Q: What are the target and the starting design, and how do they sit together?

A: The target is a terminase from a viral metagenome, possibly just one domain of it: MPKVNNGQVIMAKEAVQGLANRRDIPAKYHVALLRWTRKFIDELAAVQDARNSIILKYAGEEGTTVNVDDEHYKDCLKEVSDLMLEESKLDEELVKIPGTVTKDGAEQDIFIDGADLLMLEPFIEIIEG

The starting binder is an antibody Fv: VH: QVQLVQSGAEVKKPGASVKVSCKASGYTFTSHSLHWVRQAPGQGLEWMGYIYAKKGTTEYNQKFKDRVTMTRDTSTSTVYMELSSLRSEDTAVYYCARLGVDDNGLAYWGQGTLVTVSS VL: DVVMTQSPLSLPVTLGQPASISCRSSQSLQNPVLDMDLHWFQQRPGQSPRRLIYKASNRDSGVPDRFSGSGSGTDFTLKISRVEAEDVGVYYCSQFVEVPETFGGGTKVEIK

Numbering is sequential along each chain, and binder residues are marked VH or VL. All structures and binding outcomes here are computed estimates, and none has been measured.

The VH loops gather around target loop residues N67, V68, D69 and E71. VL CDR-L1 reaches the neighbouring helices, where VL V33 nestles against the target's I55, C76, L77 and V80.

Q: How would the first step, VH D102V with VL L34G and F96L, change engagement with the target?

A: It greatly weakens predicted engagement. In the parent, VL L34 rests on target N67, VL F96 covers target V68, and VH D102 grazes target T65. Shrinking two hydrophobic side chains may leave that loop unsupported, but the variant has no reliable pose, and no single substitution can be blamed.

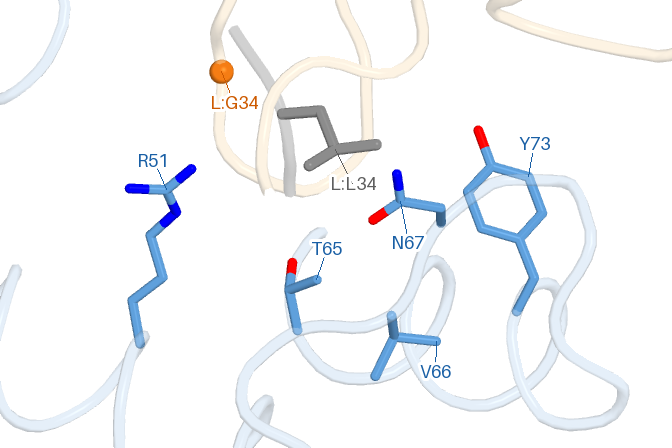
VL L34G, overlaid on the parent's pose near target T65, V66 and N67, with the old side chain gray, the new one orange and target residues blue. In every panel, a dashed line is a polar contact in that particular model; a bond that most other predictions lack is treated as absent in the text.

Q: Would VH V101T with VL V33Y and F96M be preferred over the parent?

A: No, the parent is predicted to bind far better. VL Y33 keeps target I55 but trades C76, L77 and V80 for T65 and V66, suggesting the ring is too large for valine's niche. Hydrogen bonds to target N67 and Y73 also disappear. VL M96 still covers target V68 and VH T101 stays peripheral, though either could contribute.

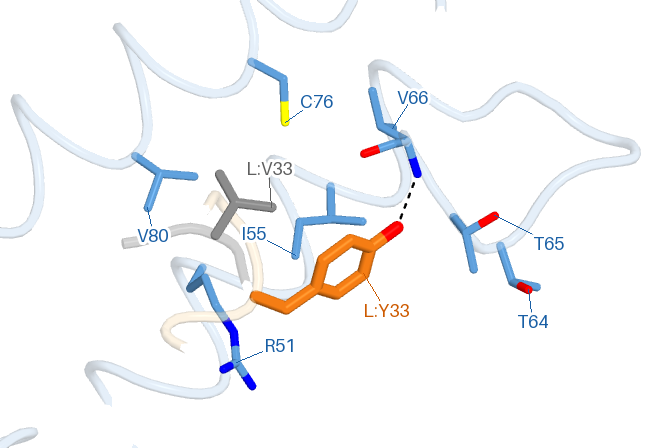
VL V33Y with target I55, T65, V66, C76 and V80.

Q: Is VH K55Y beneficial, detrimental or neutral?

A: Neutral, by prediction. This CDR-H2 lysine forms a salt bridge with target E71, whereas tyrosine finds no lasting contact. The bridge seems dispensable, perhaps because water competes for it. The parent keeps lysine.

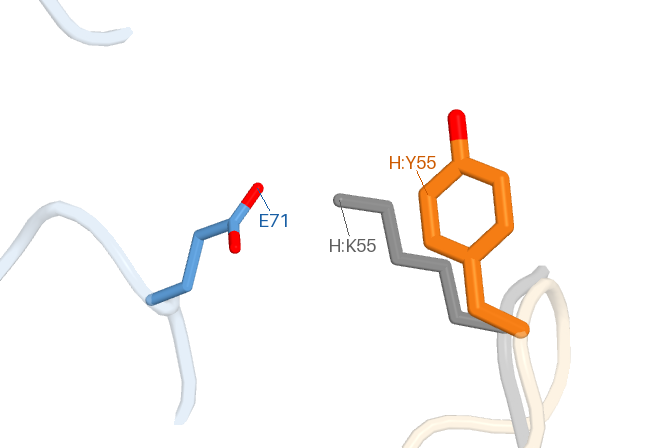
VH K55Y beside target E71.

Q: Is the effect of VH H35G and L99I with VL V99E on affinity positive, negative or null?

A: The predicted effect is strongly negative, with no dependable pose. VH H35 normally hydrogen-bonds to target D69, and VH L99 lies against N67 and D69. Glycine removes that polar partner, while VL E99 could bring an unwelcome charge near target V68. Their separate effects are unknown.

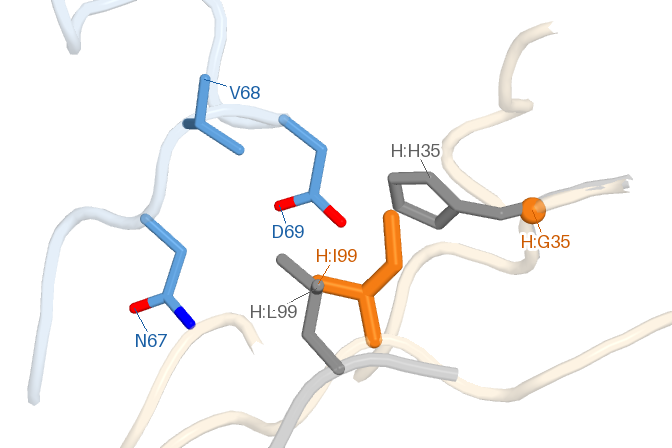
VH L99I and H35G, overlaid on the parent's pose near target N67, V68 and D69.

Q: Does VL Q30Y favour or disfavour binding?

A: It favours binding in the prediction. This CDR-L1 glutamine only brushes target M11, while tyrosine packs against it, and an aromatic face plausibly suits methionine's flexible, nonpolar side chain. Elsewhere, VH D102 gains a hydrogen bond to target T64, and VL P32 loses contact with target S81. This variant becomes the parent.

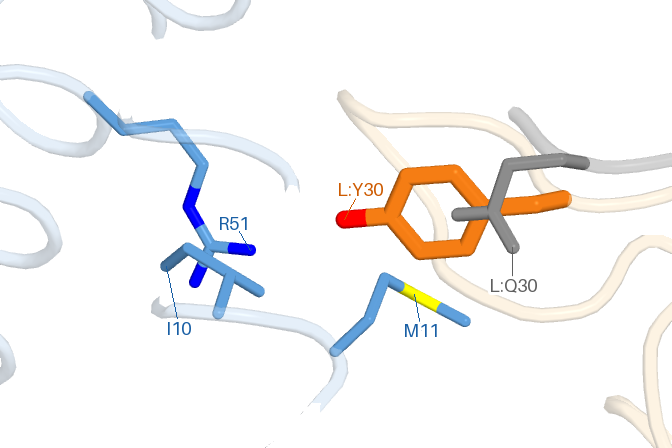
VL Q30Y with target I10, M11 and R51.

Q: Does VL L34T cost anything in binding?

A: No, predicted binding holds about level. In this parent the leucine only skims target T65, V66 and N67, and threonine does likewise, so little packing seems to be at stake. Added contacts from VH S33 to target D69 and VH K55 to target E71 bring no clear benefit. The parent stands.

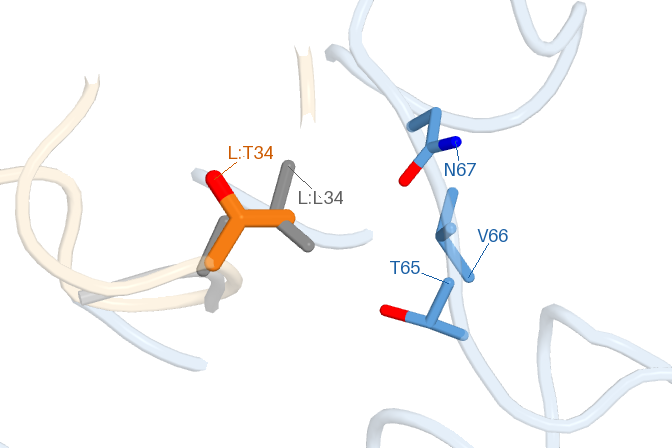
VL L34T beside target T65, V66 and N67.

Q: How would VH Y50D and G100N with VL F96W change engagement?

A: Modelled engagement falls sharply, and no convincing pose emerges. VH Y50 lies against target D69, so an aspartate there may repel it. VH G100 bonds to target N67 through its backbone and may lack room for a side chain, while tryptophan could crowd target V68. Any of these might be responsible.

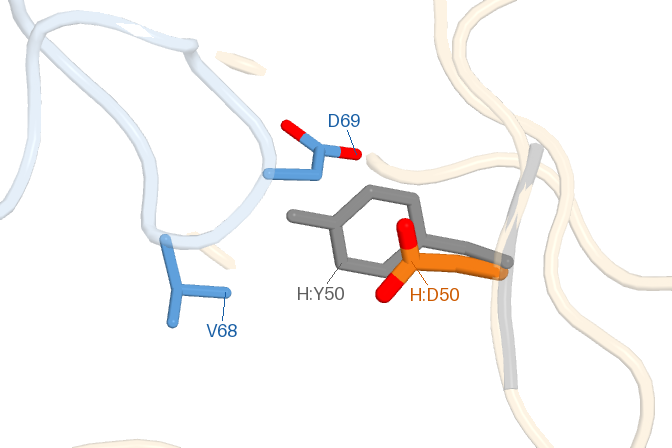
VH Y50D, overlaid on the parent's pose near target V68 and D69.

Q: Would VH V101I be preferred over the parent?

A: No, neither is expected to bind better. Valine in CDR-H3 lightly touches target T65 and N67. With isoleucine the backbone bonds to N67, but VH L99 loses its packing there and VH D102 its bond to target T64. These changes may cancel, and valine stays.

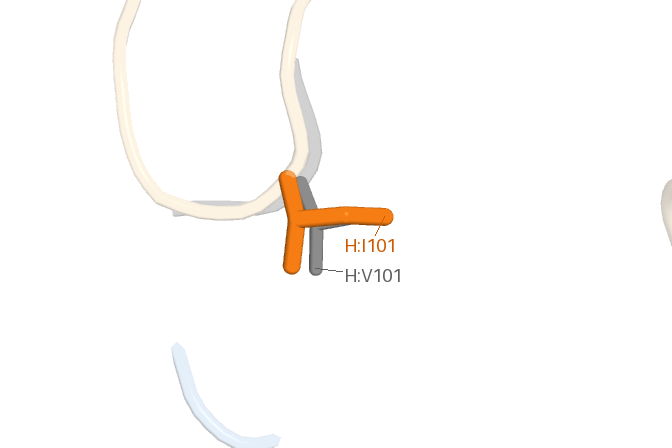
VH V101I, with no target residue close enough to be drawn.

Q: Which label fits VH H35F, Y50L and N104I: beneficial, detrimental or neutral?

A: Severely detrimental, as computed. In the parent, VH H35 and Y50 flank target D69, and VH N104 hydrogen-bonds to the backbone of target V68. None of the new side chains can hydrogen-bond, which probably suits this polar loop poorly, although no trustworthy pose is available to check.

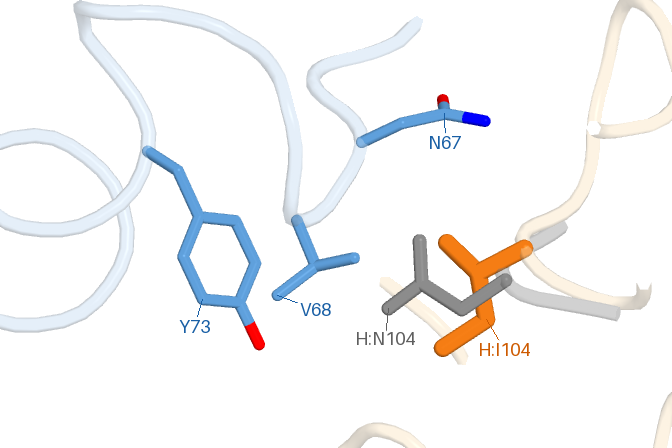
VH N104I, overlaid on the parent's pose near target N67, V68 and Y73.

Q: Is the effect of VL P32I on affinity positive, negative or null?

A: Negative, in the prediction. Proline sits against target L77 and V80, and isoleucine keeps both while adding M84. The contacts therefore don't explain the decline; losing proline's restraint on CDR-L1 is one possibility. The parent is unchanged.

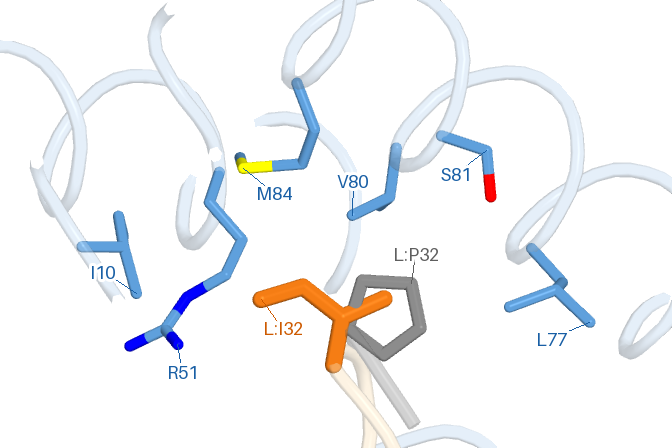
VL P32I with target L77, V80 and M84.

Q: Does VL V33P favour or disfavour binding?

A: It is predicted to disfavour binding. Proline retains target I55, L77 and V80 but loses C76. Valine's branched shape apparently fills this hydrophobic niche better, and proline also removes a backbone hydrogen-bond donor. Valine remains.

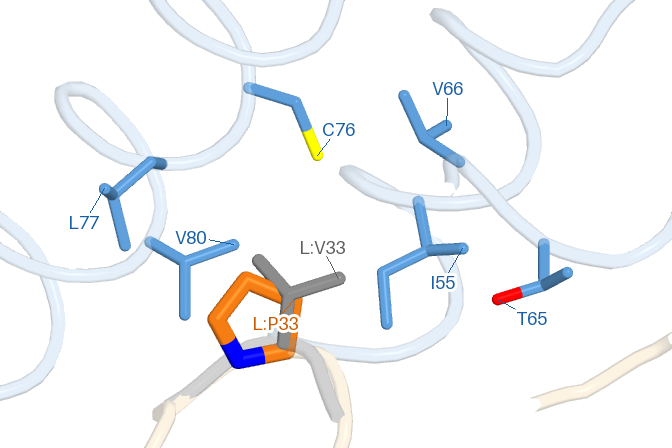
VL V33P with target I55, C76, L77 and V80.

Q: Does combining VH S31N with VL P32I and L34T cost anything?

A: No, it gains predicted binding and becomes the parent. In CDR-H1, serine hardly reaches target E62, while the longer asparagine hydrogen-bonds to it. VH H32, S33 and Y52 add bonds to target E62, the D69 backbone and E71, respectively. VL I32 leaves target L77 and lies against R51, V80 and M84, while VL T34 remains marginal.

Alone, VL P32I is unfavourable and VL L34T neutral. That points to VH S31N or to cooperation among the substitutions, but the asparagine is never tested separately.

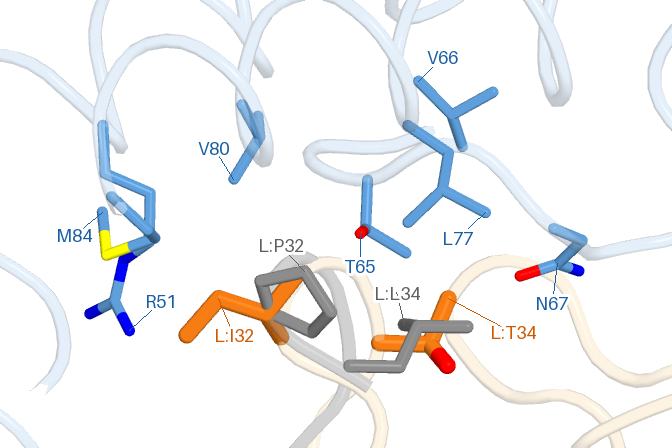
VL P32I and L34T with target R51, T65, N67, V80 and M84.

Q: How would VH Y50L, Y52I and D102Y change engagement?

A: Predicted engagement is much weaker, leaving no credible pose. In this parent VH D102 packs along target G63 to T65 and hydrogen-bonds to the T64 and T65 backbone, a role for which tyrosine seems too bulky. The aromatic contacts of VH Y50 with target D69 and VH Y52 with target E71 are also given up, so the cause may be shared.

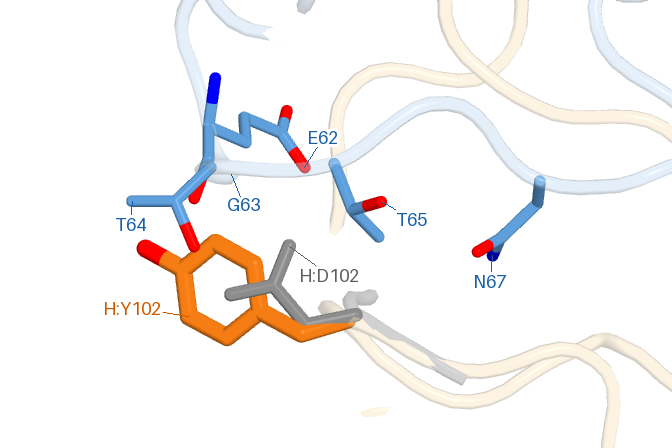
VH D102Y, overlaid on the parent's pose near target G63, T64 and T65.

Q: Would VH Y50S and D103R with VL I32Y be preferred over the parent?

A: No, the parent's expected binding is far better. VH S50 hydrogen-bonds to target D69, but the ring's packing is gone, as are VH S33's contacts there. VH R103 lies along target T65 and N67 without the former backbone bond. VL Y32 shifts from target R51 and V80 toward G7 and M11, and VH H32 loses its bond to target E62. The new contacts apparently fail to compensate.

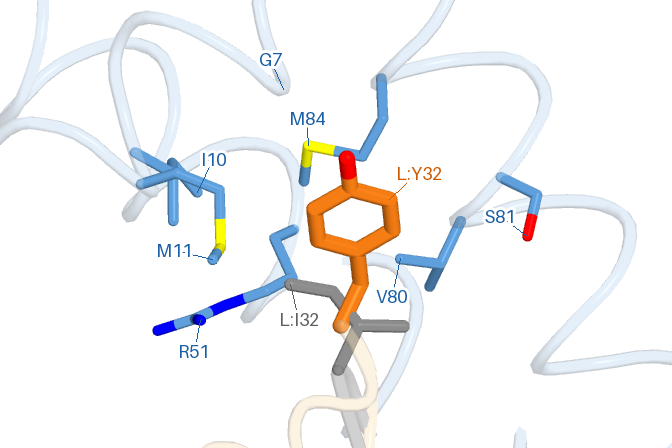
VL I32Y with target G7, M11, R51, V80 and M84.

Q: Are VH D103E and G105S with VL E101M beneficial, detrimental or neutral?

A: Beneficial, by prediction, and all three are carried forward. VH E103 gives up the backbone bond to target N67, but VH N104 forms one. VH D102 adds a bond to target T65, while VL V33 loses one. Positions VH 105 and VL 101 make no persistent target contact before or after, so the gain may be indirect, perhaps through the shape of CDR-H3.

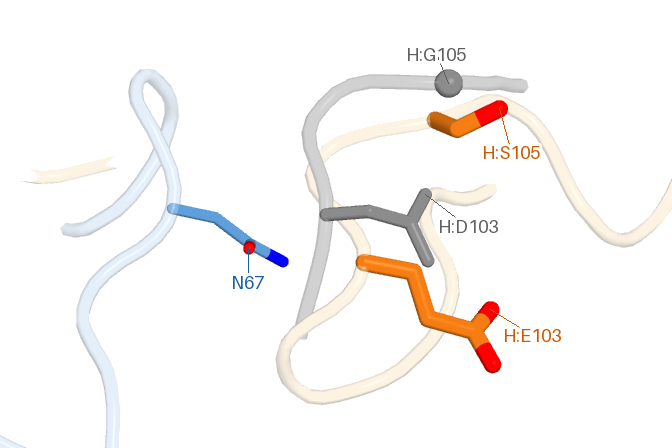
VH D103E and G105S near target N67.

Q: Which design is best overall?

A: That last variant, which has a confidently modelled interface and is predicted to bind far better than the start. It carries VH S31N, D103E and G105S, with VL Q30Y, P32I, L34T and E101M.

Its sequence is: VH: QVQLVQSGAEVKKPGASVKVSCKASGYTFTNHSLHWVRQAPGQGLEWMGYIYAKKGTTEYNQKFKDRVTMTRDTSTSTVYMELSSLRSEDTAVYYCARLGVDENSLAYWGQGTLVTVSS VL: DVVMTQSPLSLPVTLGQPASISCRSSQSLYNIVTDMDLHWFQQRPGQSPRRLIYKASNRDSGVPDRFSGSGSGTDFTLKISRVEAEDVGVYYCSQFVEVPMTFGGGTKVEIK

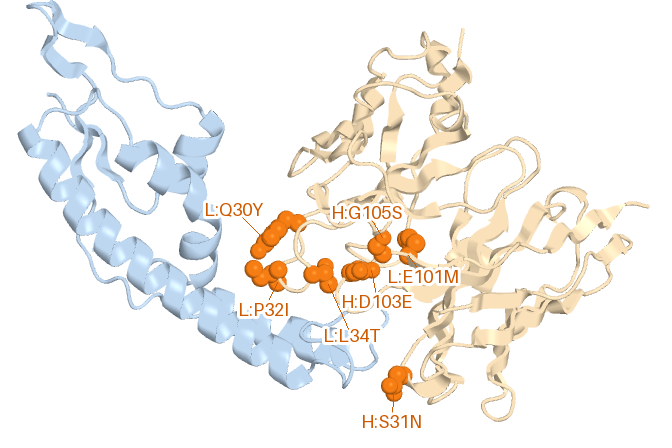
The final complex, with the target pale blue, the binder pale orange and side chains that differ from the start as orange spheres.

Q: What does this target want from a binder?

A: On the target's acidic loop, the predictions favour hydrogen-bonding partners backed by close packing. VH N31 and H32 meet E62, a compact aspartate at VH 102 holds T64 and T65, and VH G100 and N104 bond to N67 and V68. VH S33, H35 and Y50 surround D69, VH Y52 meets E71, and VL F96 covers V68.

On the target's helices, they favour well-fitted hydrophobic groups: an aromatic at VL 30 against M11 and valine at VL 33 among I55, C76, L77 and V80. Isoleucine at VL 32 is favoured only in combination. VH 55, VH 101 and VL 34 tolerate the single substitutions tried.

The predictions argue against proline at VL 33. They also discourage tyrosine at VL 32 or 33, stripping polar groups from around target D69, and replacing VH Y50 or VL F96, though those warnings rest on combined substitutions.